Side-chain swaps in a minibinder against an Amoebophilus host attachment protein

The starting design is an 86-residue minibinder directed at a host attachment protein from Candidatus Amoebophilus. All structures and binding outcomes here are computed, and none comes from an experiment.

Target sequence: MNRKLVIVADAARAYFAVGLERKLHGIILEMSNHELHTHEPDPKKSGRSIDGRHFYDPHTSNKDIESHAFVNEIVHNLDHLMQEKKYESLILVAVPKMLGLIRKKLNPHWTIERSLALEATQLSLEELEKKIFMR

Starting design: MVEEFEVKINSPEELKKVASKNKGEVIRKLQYIIEIMEKAGNVKSQIIRLRGDIFEIENIFKNGRVRTMKMPRERGERIVEALASQ

This is the structural model for those sequences.
């Protein structure tokens, strides 16, 4: 049987599912990535109203570091799952930025059957099946 | 009755103390979580939960970022057991 490991990711969320015989058989690991503060977009503003004189604050420009950290964890878990030796190939489904990062960090021993540059974390598994296995 | 637990760990040293005092199945299952904690960098604290059929790990980072993992109970236990047998 050709069992596949399917990874679906964006910058805030990722999950792994099992693909077998053109079907997805459920999510075996979910991951999320968010900030602890939840009231933020604008309610408070107070800090910012201050002065924006923090013009040279590099911390606000380092969000790419957080995406790399999240991808490192995704690839780490992917490697652990592949070491179970139950999967013959990978299917990668991710928004373009995350797909690029994952491909750069991926262990070259794993076989990639397909890569889809697609925003898919909001799709149901049934909808994702159609994108992956049907034409 | 299904066992449920929640453990908060603020350093690897705390986990070692709990493990040396309690060699139960739960502590061996936490080894994988320490490995993730070390690879993730500046982790402030880690919360591990088992509730019903869901195994959850929540890493809270010093910079305010939070990353979580959720998996079926059976998979969480197998992953921890596999790490403990290395």
């Amino acid at each position: 049987m050709n069992r596949k490991l399917v990874i679906v990711a964006d910058a805030a969320r990722a999950y792994f599912a099992v693909g077998l015989e053109r079907k997805l058989h459920g999510i075996i690991l979910e991951m999320s990535n968010h900030e602890l503060h939840t009231h933020e977009p604008d309610p408070k503003k107070s800090g910012r109203s201050i002065d924006g004189r923090h013009f040279y604050d590099p911390h606000t420009s380092n969000k790419d570091i957080e995406s790399h950290a999240f991808v490192n964890e995704i690839v780490h878990n992917l490697d652990h799952l592949m070491q179970e030796k139950k999967y013959e190939s990978l299917i990668l489904v991710a928004v373009p930025k995350m797909l690029g990062l994952i491909r750069k960090k991926l262990n070259p021993h794993w076989t990639i059957e397909r890569s889809l540059a697609l925003e898919a974390t909001q799709l149901s598994l049934e909808e994702l099946e159609k994108k992956i296995f049907m034409r | 009755m299904v066992e449920e637990f929640e453990v908060k760990i603020n350093s690897p040293e705390e986990l070692k103390k709990v493990a040396s005092k309690n060699k139960g199945e739960v502590i061996r299952k936490l080894q994988y979580i320490i490995e993730i904690m070390e690879k993730a960098g500046n982790v402030k604290s880690q919360i591990i939960r088992l509730r019903g059929d869901i195994f959850e790990i929540e890493n809270i980072f010093k910079n305010g970022r939070v990353r979580t993992m959720k998996m079926p109970r059976e998979r969480g236990e197998r992953i921890v057991e596999a790490l403990a047998s290395q």

The binder's fourth strand lies antiparallel to a target strand, with G64, V66, T68 and K70 making backbone hydrogen bonds to target L36, H34, S32 and E30. Between them, R65 and R67 reach acidic residues on a target helix. Further along, M69, M71, P72 and R75 rest against target I28 or L29. Each mutant is built on the best design so far, and its swaps are discarded unless it improves on that design. Residues belong to the binder unless marked as the target's.

1. The first mutant combines K39N and R67Y. K39, in helix 2, grazes target H76, while R67 lies against target N33 and F70 and forms salt bridges with E66 and E73. Its predicted binding is much weaker than that of the starting design. No reliable pose emerges, so contacts cannot show which swap matters.

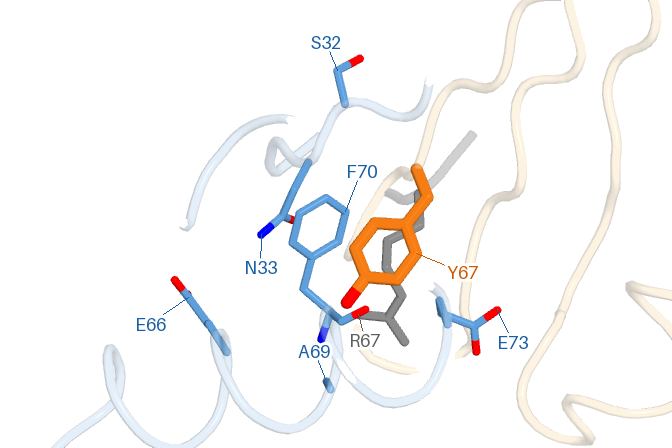
R67Y near target N33, E66, F70 and E73, with the old side chain gray, the new one orange and target residues blue. The close-ups each come from a single predicted structure, whose polar contacts are dashed; some don't hold up in repeat predictions, and the text doesn't count them.

2. I36L and K39N alter helix 2, and N59R alters strand 3. Of the old residues, only K39 brushes the target. Versus the starting design, this mutant is probably an equally good binder, and it is not kept. R59 forms a salt bridge with target E73, while R67 stops packing against that glutamate, so the changes may offset each other.

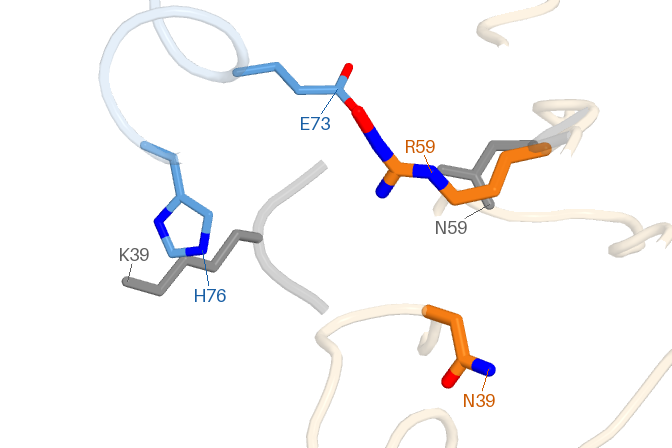
N59R and K39N with target E73 and H76.

3. R65Q, V66T and R75M come together. R65 pairs with target E35 and E66, V66 rests on target H34 and L36, and R75, in helix 3, pairs with target E84. The mutant shows a large predicted loss of affinity and cannot be placed confidently. Removing charges that face acids, or making a nonpolar contact polar, could each be responsible.

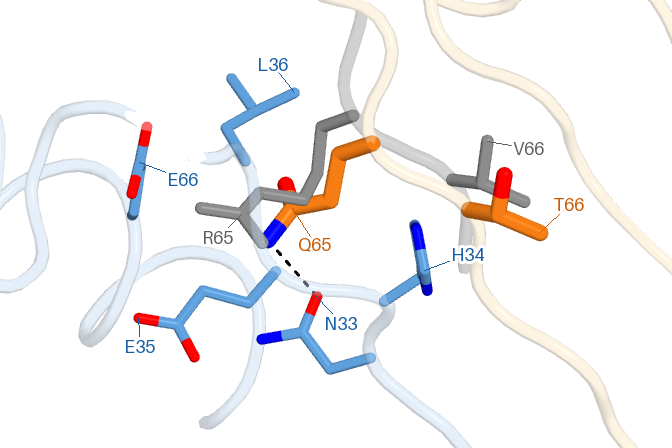
R65Q and V66T with target H34, E35, L36 and E66.

4. F61Y changes a strand 3 residue that skims target E73, and K70I one whose backbone bonds to target E30. Computed binding is weaker than that of the starting design. The pose is uncertain, and since isoleucine could make the same backbone bond, the old contacts offer no clear explanation.

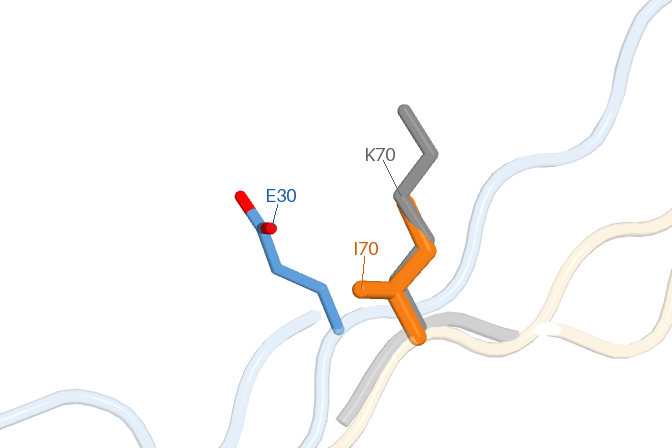
K70I beside target E30.

5. E3K and F55L, at positions without steady target contact, accompany R67Y, which replaces the arginine bridging target E66 and E73. Versus the starting design, this mutant is probably the stronger binder, and all three swaps carry forward. Y67 lies against target N33, A69, F70 and E73 and hydrogen-bonds to the backbone of F70. A ring with a polar tip plausibly suits this site between strand and helix, although the first mutant shows that the outcome depends on the accompanying swaps.

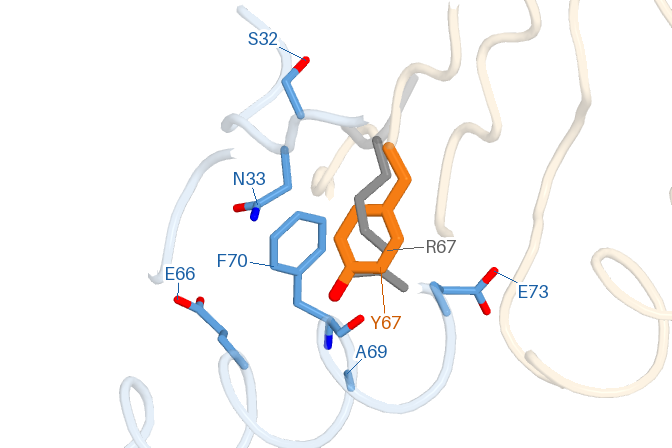
R67Y among target N33, A69, F70 and E73.

6. The next swaps are Y32M, E35I and R75K. In helix 2, Y32 hydrogen-bonds to target N77 and leans on H80, while E35 grazes target H76. R75 contacts target I28 and E84. Compared with the best design so far, modelled affinity falls sharply, and no dependable pose remains. Methionine cannot reproduce the tyrosine's hydroxyl bond, which is one possible cause.

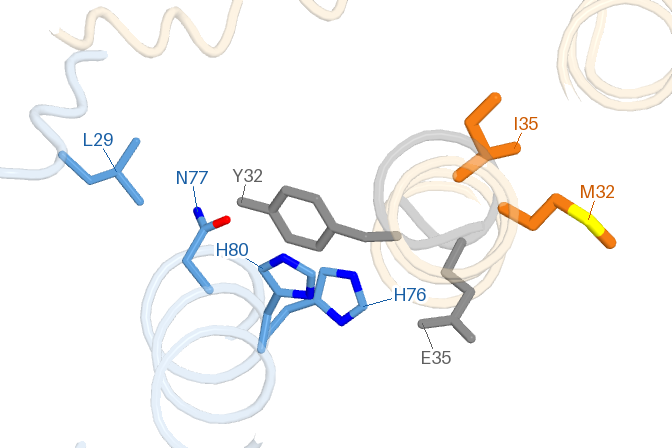
Y32M and E35I laid onto the earlier pose, near target H76, N77 and H80.

7. R65E, Y67F and K70Q all fall on the pairing strand, where the old residues engage target E35 and E66, F70, and E30, respectively. Predicted binding is far weaker than that of the best design so far. Without a trustworthy pose the cause is uncertain, but E65 would put a negative charge between acids, and F67 lacks the bonding hydroxyl.

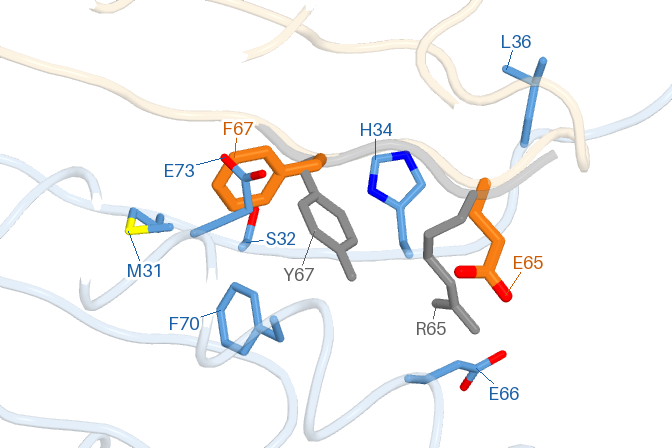
Y67F and R65E laid onto the earlier pose, near target E66, F70 and E73.

8. K39T shortens a residue resting on target H76, and G64Y enlarges the glycine paired with target L36. Versus the best design so far, this is probably a much weaker binder. Its placement is unresolved. The start of the strand may need glycine's small size or backbone freedom.

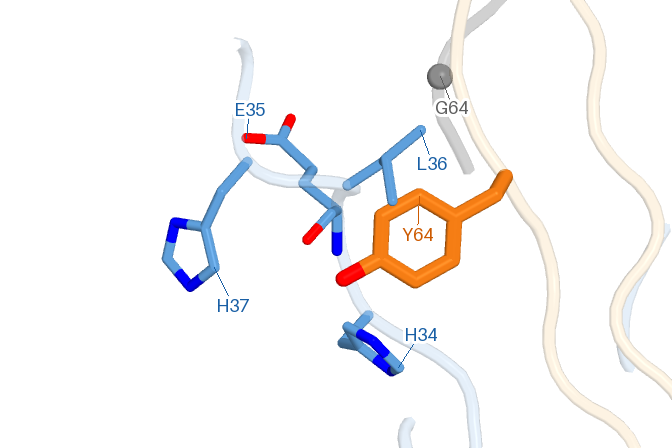
G64Y laid onto the earlier pose, near target L36 and H37.

9. E35V and A40K replace residues that only brush target H76 and E73, respectively, the latter from a loop. The mutant shows a predicted loss of affinity. K40 gains a salt bridge with target E73, but Y32 loses its bond to target N77 and Y67 leaves target A69. The new charge pair apparently fails to compensate.

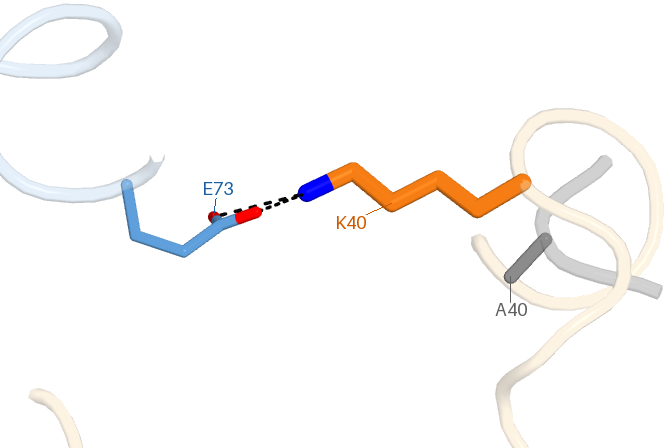
A40K with target E73, the old binder laid onto the new pose.

10. I36L and N59R return as a pair. I36 lightly touches target E73, H76 and N77, and N59 has no steady partner. Computed binding is much stronger than that of the best design so far, and both swaps are kept. L36 settles against target H76, R59 bridges to target E73, and M69 regains target L29. R59 may restore the charge partner that E73 lost with R67Y. In the second mutant, R67 still supplied one, although K39N also complicates that comparison.

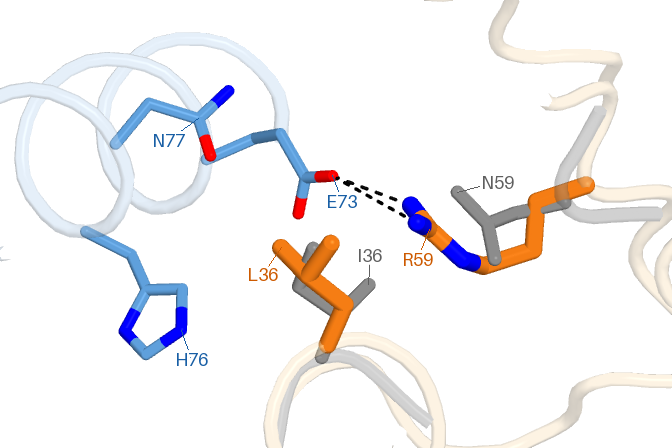
I36L and N59R with target E73, H76 and N77.

11. Y32K and Y67R replace the tyrosines bonded to target N77 and F70, respectively. Versus the best design so far, this is probably a far weaker binder. R67 recovers its salt bridges with target E66 and E73, but K32 finds no steady partner, and binder E35 and L36 leave target H76. Loosening of helix 2 may outweigh the added charge pairs.

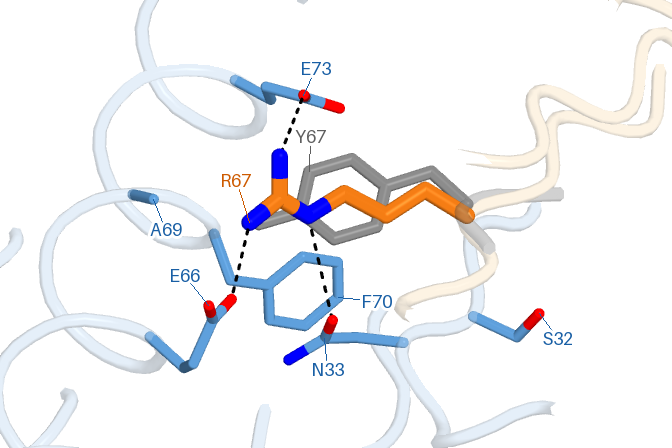
Y67R with target N33, E66 and E73.

12. Y32L and E35Y change neighbours on helix 2 that both lie against target H76, with Y32 also reaching target N77 and H80. The mutant shows a large computed drop in affinity and has no convincing pose. Leucine, like methionine and lysine, lacks the ring and hydroxyl that seem to suit position 32, although crowding by Y35 could contribute.

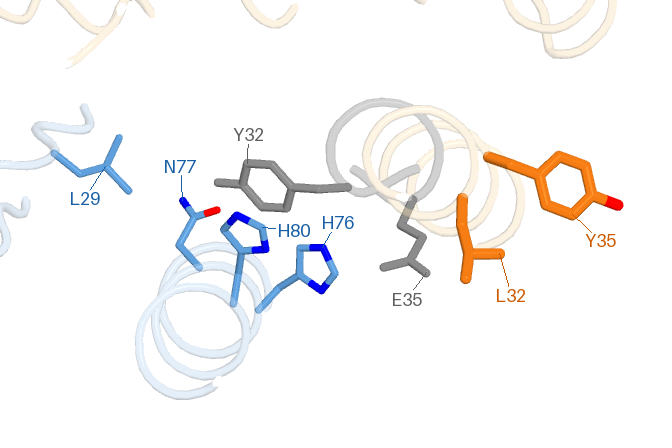
Y32L and E35Y laid onto the earlier pose, near target H76, N77 and H80.

13. N22Y, in a loop, and Q46M, in strand 2, replace residues with no steady target contact. Predicted binding is stronger than that of the best design so far, and both swaps carry forward. Neither new residue engages the target, and Y32 and L36 even cease packing on target H76. The contacts do not explain the gain.

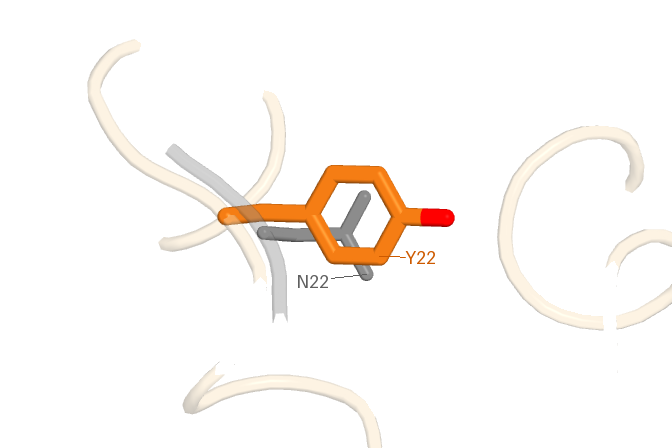
N22Y, with no target residue close enough to draw.

14. N63D, Y67R and K70S are combined. The loop residue N63 grazes target E66, Y67 sits against target N33, F70 and E73, and K70 pairs with target E30. Versus the best design so far, this is probably a much weaker binder. D63 merely brushes target H37, and S70 keeps the backbone bond. R67 bridges to target E73 but lacks the F70 contacts, while R65 slips off target N33 and H34, suggesting a poorer fit along the strand.

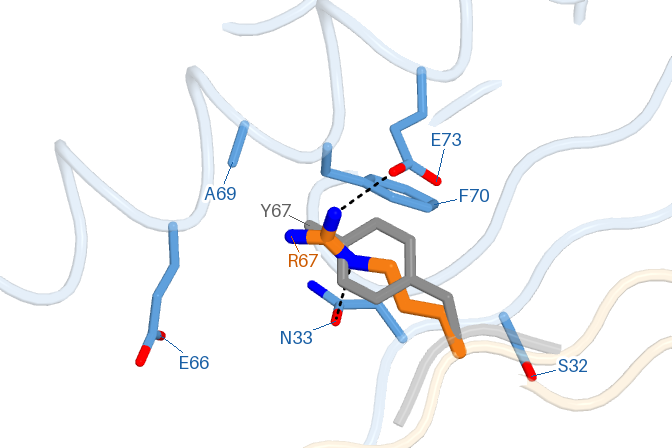
Y67R with target N33, A69 and E73.

15. Y67R now accompanies M69Y. Y67 bonds to the backbone of target F70, and M69 rests on target L29. Modelled affinity drops steeply. R67 pairs with target E66 and E73, while Y69 adds packing on target M31 and hydrogen bonds to E73 and N77. However, Y32 loses its own bond to target N77, so the new tyrosine may displace an existing interaction.

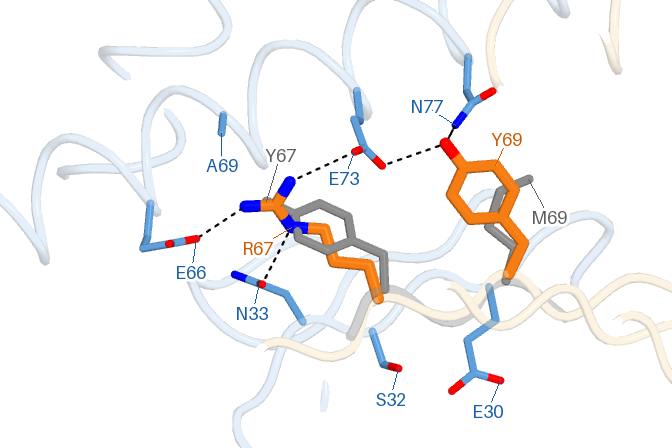
Y67R and M69Y with target N33, E66, E73 and N77.

16. R59Y, R65G and Y67F alter the residues bonded to target E73, to E35 and E66, and to F70, respectively. Computed binding is far weaker than that of the best design so far. Y59 and F67 still pack against the target helix, but G65 scarcely reaches target E35. Packing alone seems a poor substitute for the lost salt bridges and hydrogen bonds.

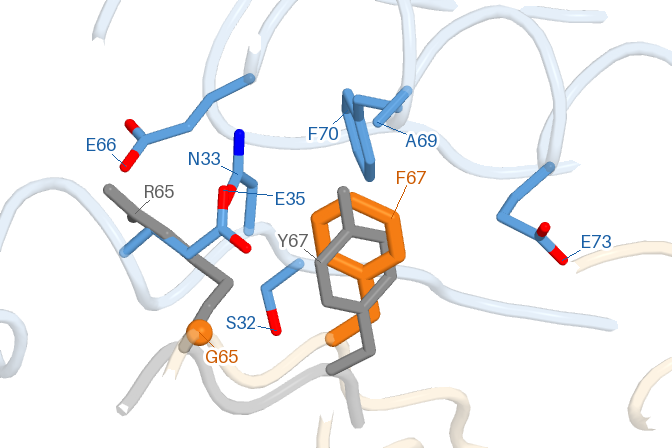
Y67F and R65G with target E35, E66, F70 and E73.

17. A40K changes the alanine skimming target E73, and G64A the glycine paired with target L36. Versus the best design so far, this is probably a far weaker binder. A64 keeps its backbone bond, but K40 has no steady partner, Y32 leaves target N77 and H80, and R75 and R78 approach the like-charged target K86. The binder appears to shift, and notably both A40K mutants lose the N77 bond.

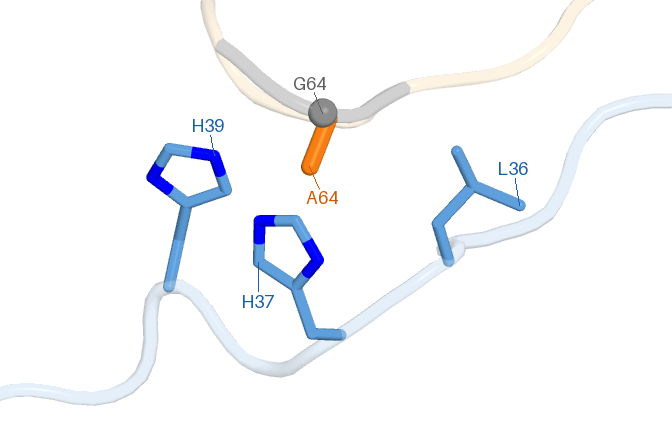
G64A with target L36, H37 and H39.

18. L36V shortens a residue lightly touching target E73, H76 and N77, and R75H replaces the arginine contacting target I28 and E84. The mutant shows a large predicted loss of affinity. V36 and H75 only graze target H76 and I28, respectively, and M69 leaves target L29. Histidine, shorter and mostly neutral, is probably a poor partner for target E84, though valine may share the blame.

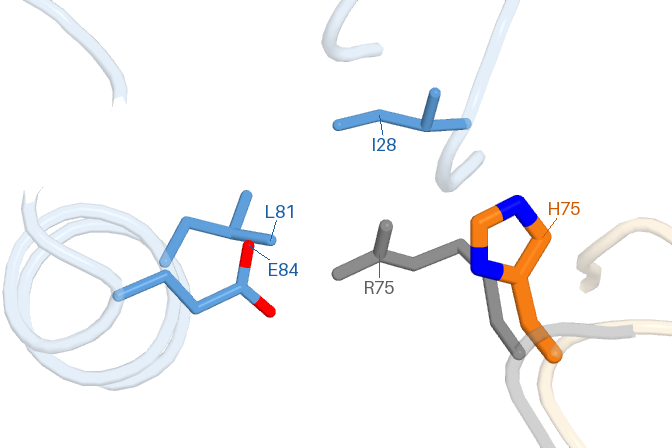
R75H with target I28, L81 and E84.

19. K39Q changes the lysine brushing target H76, and R65Y the arginine paired with target E35 and E66. Predicted binding is weaker than that of the best design so far. Q39 rests on target H76 and hydrogen-bonds to E73, while Y65 retains much of the packing and bonds to target E35. These neutral contacts apparently do not make up for the salt bridges.

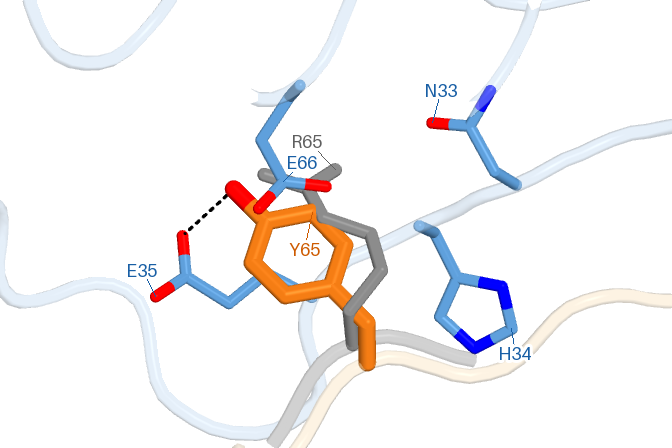
R65Y with target H34, E35 and E66.

The best design overall is the thirteenth mutant, carrying E3K, N22Y, I36L, Q46M, F55L, N59R and R67Y. Its interface is modelled with confidence, and it is predicted to bind much more strongly than the starting design.

Final design: MVKEFEVKINSPEELKKVASKYKGEVIRKLQYIIELMEKAGNVKSMIIRLRGDILEIERIFKNGRVYTMKMPRERGERIVEALASQ

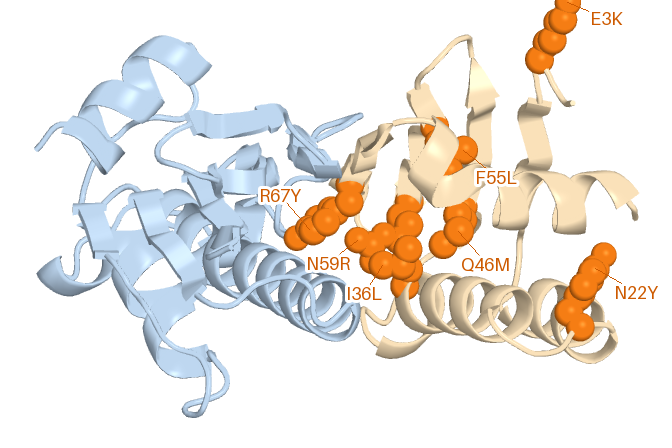
The final complex, with the target pale blue, the binder pale orange and side chains that differ from the start as orange spheres.

The predictions favor a binder that pairs with the target strand through positions 64, 66, 68 and 70, with nonpolar V66, M69, M71 and P72 covering target H34, L36, L29 and I28. They favor arginine at 65 for target E35 and E66, at 59 for target E73, and at 75 for target E84. Tyrosines at 67 and 32 offer rings to pack on the target helix and hydroxyls suited to bonding with its F70 backbone and N77.

Changes to avoid, as predicted, include removing those arginines or tyrosines, enlarging G64, and adding contacts from positions 40 or 69 at the expense of the bond between Y32 and target N77. Because every mutant combines swaps, these preferences are inferences from recurring patterns, and no single swap has been shown to account for an outcome.